Biochemist: I'd like to start with the surface this antibody Fv covers on its target, a STAS domain-containing protein from Geobacteraceae.

The target sequence is: MTEIVFVNDNHITFQGSCSREEAAELHRALVCRLTELVERKAEQAELDLRQVDRIDACGCQLLALFLEDLRRHGITPAACQLGPELAAQVSLLGFSETFSVLPSL

The starting design is: VH: QVQLVQSGAEVKKPGSSVKVSCKASGGLSSNSEISWVRQAPGQGLEWMGGIFLRFGITNYAQKFQGRVTITADESTSTAYMELSSLRSEDTAVYYCARGDVTDPSVDFWGQGTLVTVSS VL: DIQMTQSPSSLSASVGDRVTITCRASQSVSSALNWYQQKPGKAPKLLIYAASSLQSGVPSRFSGSGSGTDFTLTISSLQPEDFATYYCQQQNYDPPTFGQGTKVEIK

Computed backbone of the complex, before any changes:
């Protein structure tokens, strides 16, 4: 079984689909990665969703809760990287502010 | 103070269904996960399925897919597990267990419900 | 499904012994590994979560280590109340699966 969410040096990488069909698997992966970040006392995390090819409202809600859970544990979501197609999907679903933690240069 | 209190023991015939309840006396929150784990006499622990209350996300072990249904009623703080098409090998103690999706140290277990399947 | 294999399946030990139980996952489960203790007629009790984090109220003689595929539960000095069956469980992948258990008995 291949991990759909993994962390390297507080960089959280997502791949595949973030949709209702994968909700149980995505949710479990998010819980596990949160636990790992909390246990190593991470202060920041960066989310990389550029390898995610599809998202729906369920996926957006799960990711929004994950970002809030990070903040509740004192872990700042410092960046949230979306590909252009995913960013458009997120905007159409009404979740643009959720993912607007990305640094602007 | 959280306690999980399960419904009482049941004796069932092959081919029937059983529905076991699990009431959380301290309440359930949207962060709660309720899992069902069974243990046949003299055997190990077997995870059957669970429900994450946030969105009613359910997941079932493949072995039980199509026979098990897990639900929760937040207003009564009660979760249910229904197992259909019972066979003698389904004779086991059935446990509910409560975790929290934001805190992996949260661990509460019901007292167990013996389900005996015999003709 | 991720298969969890415990070793040994049973062991006999004396009070004061150091006991080591291992758990191997069929593929990496990162650090998402729990250890449970179960006594006859009772529900399981969480000892260790996230591979190495000791649950509140669990004596410090219990410790967990490992990540990826290989995990260890250690009891540094076995006490009379520690004779029980121990289970590992991975929670990295659905379904979260248990090992077959390790029964620790009086020698």
């Amino acid at each position: 079984m291949t991990e759909i969410v993994f962390v390297n040096d507080n960089h959280i990488t997502f791949q595949g689909s973030c949709s209702r069909e994968e909700a149980a698997e995505l949710h479990r992966a998010l819980v596990c990665r949160l636990t790992e970040l909390v246990e190593r006392k991470a202060e920041q995390a960066e989310l990389d969703l550029r390898q995610v090819d599809r998202i729906d409202a369920c996926g957006c809600q799960l990711l929004a809760l994950f970002l809030e859970d990070l903040r509740r544990h004192g872990i700042t979501p410092a960046a949230c990287q979306l590909g252009p197609e995913l960013a458009a999907q997120v905007s159409l679903l009404g979740f643009s502010e959720t993912f607007s933690v990305l640094p602007s240069l | 103070q959280v306690q999980l209190v399960q419904s009482g023991a049941e004796v069932k015939k092959p081919g029937s269904s059983v529905k076991v309840s699990c009431k959380a006396s301290g309440g359930l929150s949207s962060n709660s996960e309720i899992s069902w784990v069974r243990q046949a006499p003299g055997q190990g622990l077997e995870w059957m399925g669970g429900i994450f209350l946030r969105f009613g996300i359910t997941n079932y072990a493949q072995k039980f897919q199509g026979r098990v249904t897990i639900t929760a009623d937040e207003s009564t703080s009660t979760a249910y597990m229904e197992l259909s098409s019972l066979r003698s090998e389904d004779t086991a103690v059935y446990y509910c267990a409560r975790g929290d999706v934001t805190d992996p140290s949260v661990d509460f277990w019901g007292q167990g419900t013996l389900v005996t399947v015999s003709s | 499904d991720i298969q969890m294999t415990q070793s040994p399946s049973s062991l006999s030990a004396s009070v004061g012994d150091r006991v080591t139980i291992t758990c191997r996952a069929s593929q990496s489960v990162s650090s998402a590994l729990n250890w449970y203790q179960q006594k006859p007629g009772k529900a399981p009790k969480l000892l260790i979560y996230a591979a190495s984090s000791l649950q509140s109220g669990v004596p410090s003689r219990f410790s967990g280590s490992g990540s990826g595929t290989d995990f260890t539960l250690t009891i540094s000095s076995l006490q009379p109340e520690d004779f029980a069956t121990y289970y590992c469980q991975q929670q990295n992948y659905d379904p979260p699966t248990f090992g077959q258990g390790t029964k620790v008995e009086i020698k």

Structural biologist: It covers a helical patch. Every structure and outcome here is computed, so we are discussing predicted binding, never a measurement. HC and LC mark the binder's heavy and light chains, each numbered sequentially, and residues without a label are the target's. Initially, in CDR-H2, HC F55 rests against Q61 and L65, while HC R54 touches L65 near the similarly charged R72.

Biochemist: In the first trial, does HC F52->D with HC T102->L weaken or strengthen the grip?

Structural biologist: It greatly strengthens the predicted grip, and this becomes the incumbent, the best design so far. Neither old residue had a stable contact. Now HC D52 hydrogen-bonds to H27, while HC L102 in CDR-H3 lies against D69 and H73, its backbone bonding to H73. The binder also repositions, bringing HC E33 to H27, HC V101 to V31 and LC S31 to E36. The wider footprint probably helps, though neither mutation can take sole credit.

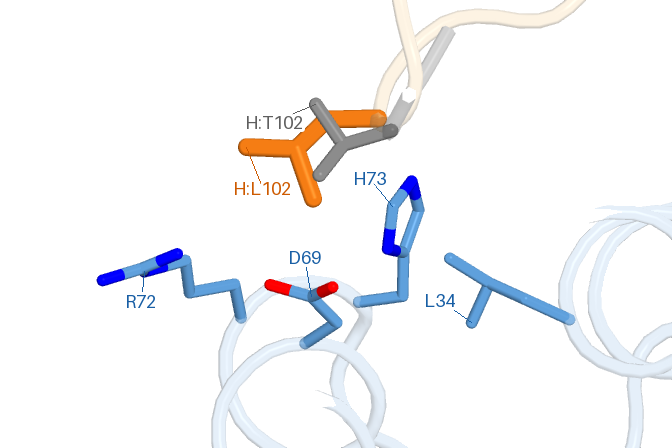
HC T102->L near D69, R72 and H73, with the old side chain gray, the new one orange and target residues blue. Dashes in these pictures mark polar contacts in a single prediction; a bond that most other predictions lack is treated as absent in the text.

Biochemist: Is the variant with HC D52->T and LC Y49->R worse at binding than the incumbent?

Structural biologist: Yes, it is predicted to be worse. HC T52 only grazes H27. In the framework, LC Y49 hydrogen-bonded to E39, but the arginine finds no lasting partner despite its complementary charge. The binder moves, and HC R54 loses L65 and its salt bridge to D69.

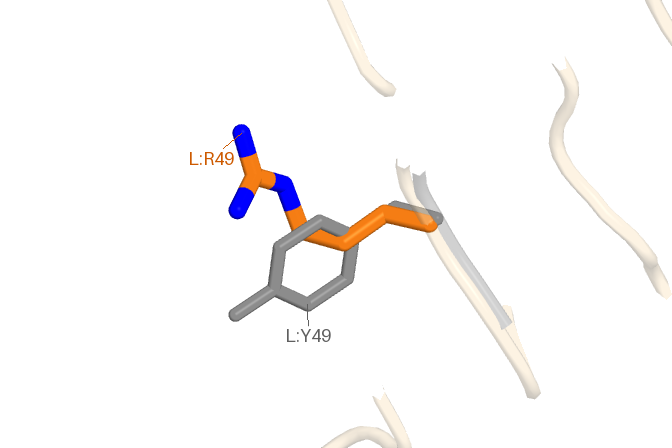
LC Y49->R, with the old binder laid onto the new pose and no target residue close enough to draw.

Biochemist: How does binding shift, if at all, with HC R54->K and HC F55->L?

Structural biologist: It shifts sharply downward in the prediction. HC L55 still touches L62 and L65, as the phenylalanine did. HC K54 keeps L65 but loses the D69 salt bridge, while remaining near positive R72. Arginine's longer, forked tip may matter, as may the ring's greater surface.

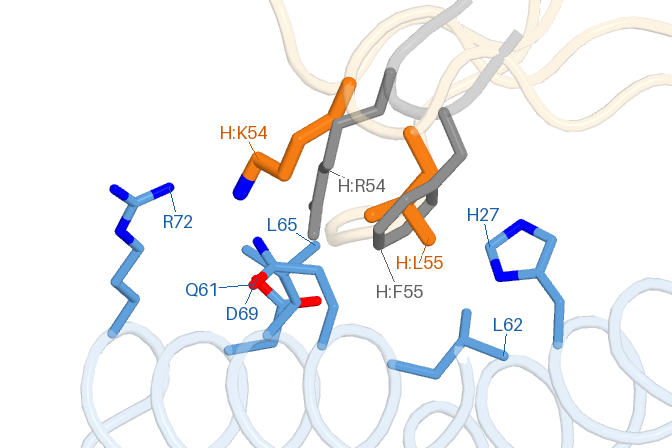
HC R54->K and HC F55->L near L62, L65, D69 and R72.

Biochemist: Would LC S30->D with LC D94->E disrupt binding?

Structural biologist: Yes, predicted binding suffers. In CDR-L3, LC E94 preserves the aspartate's salt bridge to R28. In CDR-L1, LC D30 gains one to R33, but gives up serine's hydrogen bond to E36 and puts negative charge near E3 and E36. LC S31 loses E36 too, so repulsion plausibly outweighs the gain.

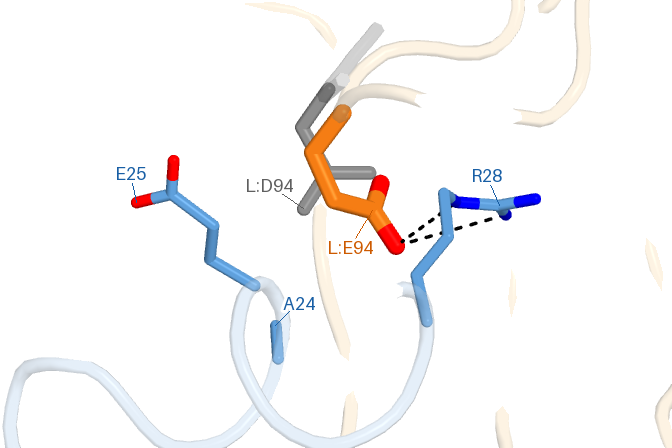
LC D94->E beside A24, E25 and R28.

Biochemist: What would you anticipate from LC S30->F with LC A50->K?

Structural biologist: A steep predicted decline. LC S30 bonded to E36, which a phenylalanine side chain cannot do, and LC A50 in CDR-L2 just brushed T35 and E39. Larger residues might crowd these spots, but no reliable pose emerges to show it.

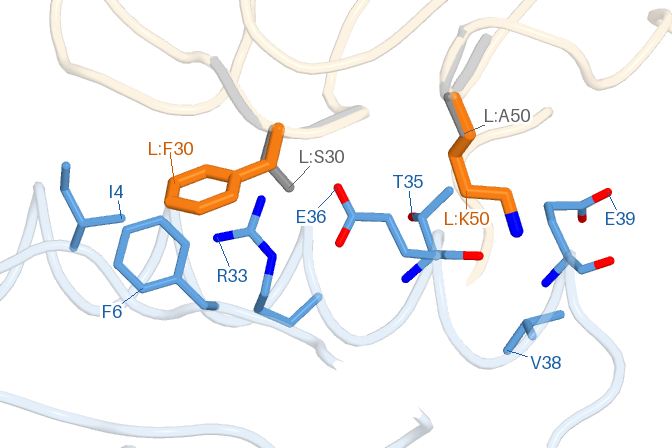
LC S30->F and LC A50->K laid onto the earlier design's pose, near R33, T35, E36 and E39.

Biochemist: Does LC D94->G with LC P96->A weaken or strengthen the grip?

Structural biologist: It weakens the modelled grip greatly, leaving the binder's placement uncertain. Both original residues lay against R28, with LC D94 also pairing with its charge. Trimming them presumably removes that support and may loosen CDR-L3.

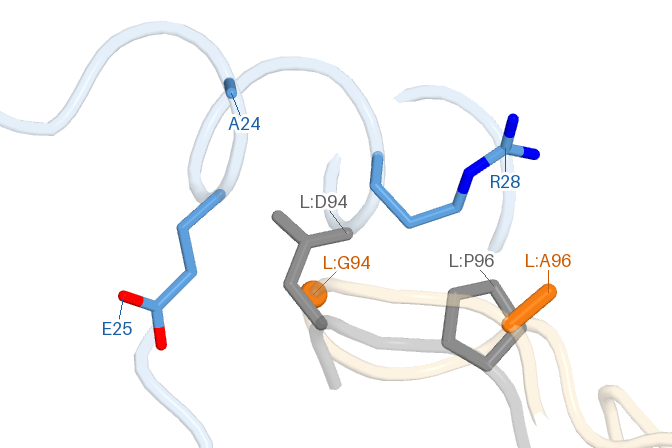
LC D94->G and LC P96->A near A24, E25 and R28.

Biochemist: Is the variant with HC L102->A and LC S53->I worse than the incumbent?

Structural biologist: Yes, far worse by prediction. HC A102 hardly reaches H73, losing leucine's contact with D69 and the backbone hydrogen bond. In CDR-L2, LC I53 still touches E39 but lacks the hydroxyl that bonded to it. Either loss could contribute.

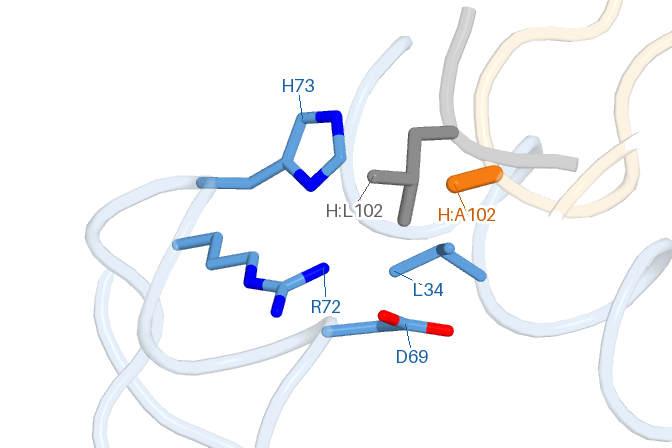
HC L102->A beside D69, R72 and H73.

Biochemist: How does binding shift with HC N59->D and LC D94->G?

Structural biologist: Far downward, the prediction says, with no trustworthy pose. HC N59 in CDR-H2 rested on A24, and LC D94 held R28. Glycine at LC 94 again accompanies a collapse, which casts suspicion on it, though it never appears alone.

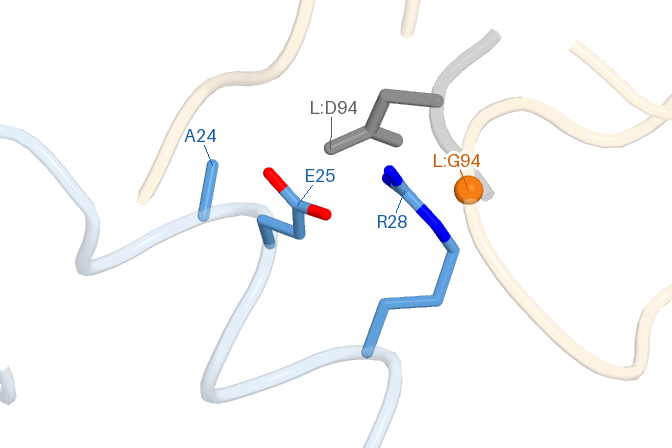
LC D94->G near A24, E25 and R28.

Biochemist: Would HC R54->P with LC A50->P disrupt binding?

Structural biologist: Yes, severely in the model. LC P50 makes fuller contact than alanine, against T35, V38 and E39, but HC P54 loses the D69 salt bridge and scarcely meets L65. The binder shifts, weakening its hold around H27 and bringing HC D100 near the likewise negative D69. Proline may also strain either loop.

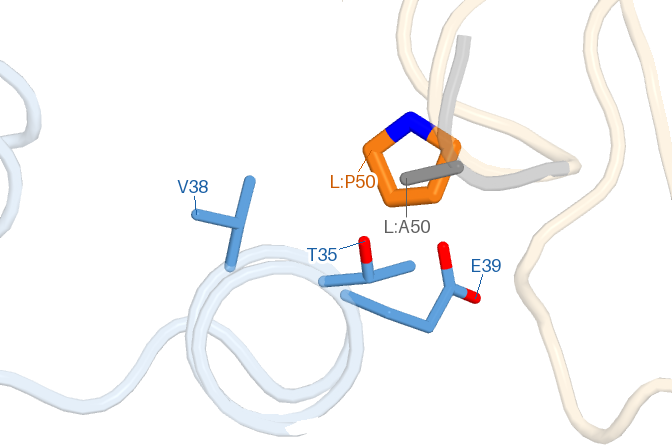
LC A50->P near T35, V38 and E39, with the old binder laid onto the new pose.

Biochemist: What would you anticipate from LC Q91->M with LC D94->L?

Structural biologist: A predicted improvement, making this the incumbent. LC M91, like the glutamine, only skims R28 and C32. LC L94 gives up the salt bridge but lies against A24 and R28, and HC E33 now pairs with R28 instead. LC Y93 gains a hydrogen bond to E3, although LC P96 loses R28 and the hold on E39 loosens. I infer that nonpolar bulk suits LC 94, with another residue meeting the arginine's charge.

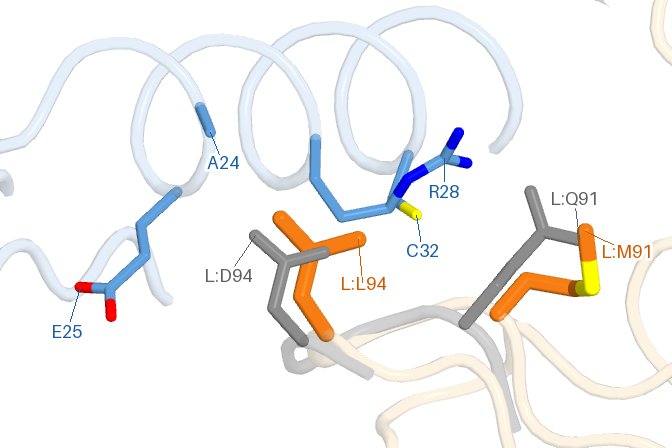
LC Q91->M and LC D94->L near A24, E25, R28 and C32.

Biochemist: Does HC N59->S with LC P96->L weaken or strengthen the grip?

Structural biologist: It strengthens the computed grip, and both mutations join the incumbent. HC N59 was by now barely touching A24, so serine sacrifices little by having no contact. LC L96 reaches R28, which the proline no longer did. Added packing against that long side chain is the likelier explanation.

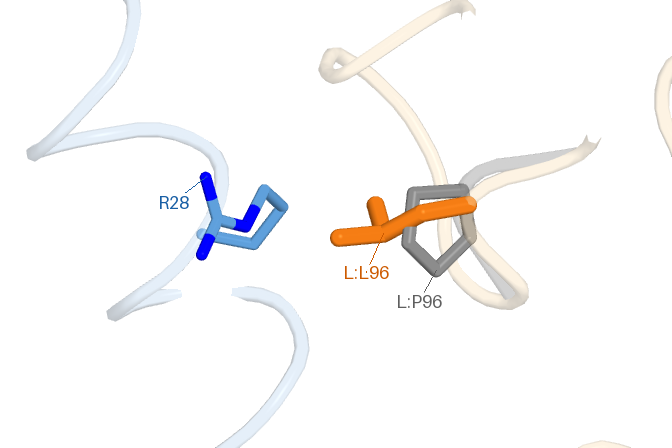
LC P96->L beside R28.

Biochemist: Is the variant with HC D52->G and LC S53->T worse than the incumbent?

Structural biologist: No, it is predicted to be about equivalent, so the incumbent stays. HC G52 loses H27, while LC T53 keeps serine's hydrogen bond to E39 and adds packing there. LC I2 and LC Q27 also pick up M1. These gains may offset the loss, or HC D52 may matter less than its contacts suggest.

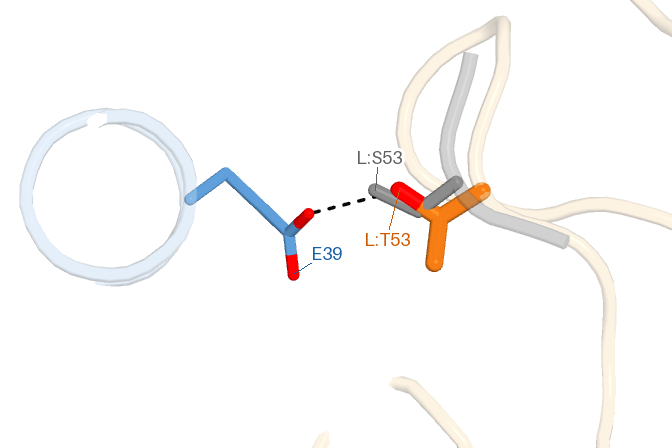
LC S53->T beside E39.

Biochemist: How does binding shift with HC R54->L and HC P104->T?

Structural biologist: Downward, as modelled. In CDR-H3, HC T104 keeps proline's contact with T35 and adds V31. HC L54 retains L65 and escapes repulsion from R72, but cannot pair with D69, and the HC L102 backbone bond to H73 disappears. That suggests the salt bridge is worth the nearby like charge.

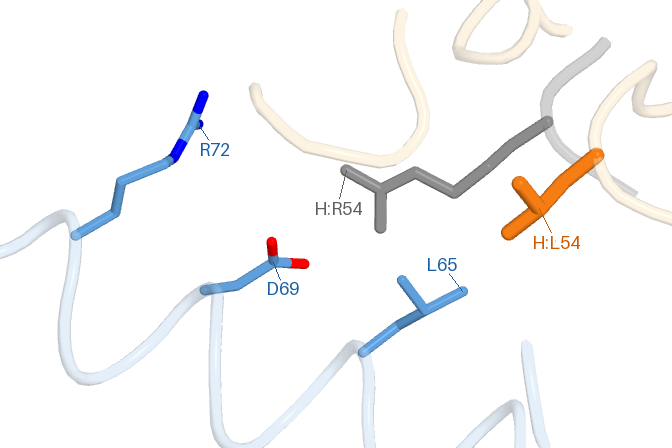
HC R54->L near L65, D69 and R72.

Biochemist: Would LC N92->D with LC L94->A disrupt binding?

Structural biologist: Yes, binding is predicted to fall. In CDR-L3, LC D92 turns a hydrogen bond to R33 into a salt bridge, but LC A94 is too short for A24 and R28, and LC Y93 loses its bond to E3. The new charge pair apparently cannot make up for those losses.

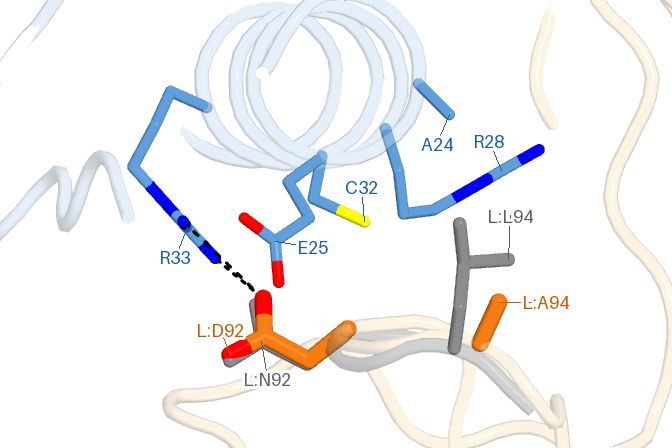
LC N92->D and LC L94->A near A24, R28 and R33.

Biochemist: What would you anticipate from HC E33->D with HC L102->K?

Structural biologist: A large predicted decline. In CDR-H1, HC E33 reached both H27 and R28, whereas the shorter aspartate merely grazes R28. HC K102 still touches D69, but loses H73 and places positive charge near R72. Both reach and charge seem poorly matched.

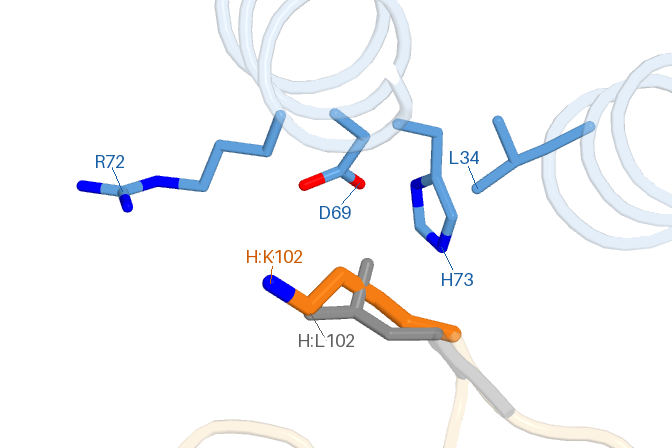
HC L102->K near D69, R72 and H73.

Biochemist: Does HC R54->G with LC N92->G weaken or strengthen the grip?

Structural biologist: It weakens the predicted grip. HC G54 loses L65 and D69, and LC G92 loses the hydrogen bond to R33. The binder shifts, pulling HC E33 from H27 and R28, so these side chains may help hold its orientation.

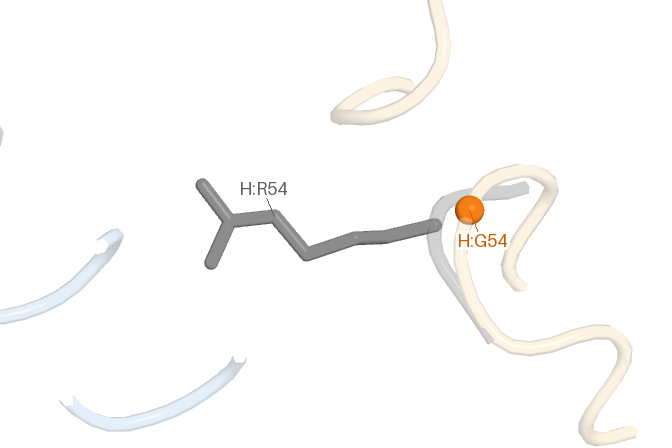
HC R54->G, with the old binder laid onto the new pose and no target residue close enough to draw.

Biochemist: Which design comes out best overall?

Structural biologist: The one carrying HC F52->D, HC N59->S, HC T102->L, LC Q91->M, LC D94->L and LC P96->L. It is predicted to bind far better than the start, with a confidently modelled interface.

Its sequence is: VH: QVQLVQSGAEVKKPGSSVKVSCKASGGLSSNSEISWVRQAPGQGLEWMGGIDLRFGITSYAQKFQGRVTITADESTSTAYMELSSLRSEDTAVYYCARGDVLDPSVDFWGQGTLVTVSS VL: DIQMTQSPSSLSASVGDRVTITCRASQSVSSALNWYQQKPGKAPKLLIYAASSLQSGVPSRFSGSGSGTDFTLTISSLQPEDFATYYCQQMNYLPLTFGQGTKVEIK

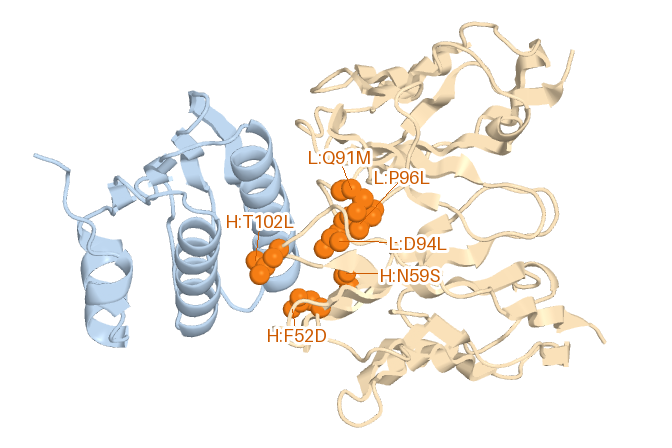
The whole final complex, with the target pale blue, the binder pale orange and side chains that differ from the start as orange spheres.

Biochemist: So what does this target want from a binder?

Structural biologist: The predictions favor surrounding R28 with leucines at LC 94 and LC 96, while glutamate at HC 33 reaches both its charge and H27. They favor arginine at HC 54 for L65 and D69, phenylalanine at HC 55 against L62 and L65, and leucine at HC 102 against D69 and H73. Along E36 and E39, they favor hydroxyl-bearing residues: serine at LC 30, tyrosine at LC 49, and serine or threonine at LC 53. Aspartate at HC 52 suits H27 but looks replaceable.

They argue against replacing HC R54, shrinking LC 94 or HC 102, putting bulk or negative charge at LC 30, and adding positive charge near R72. Since the mutations all come in pairs, each preference remains an inference.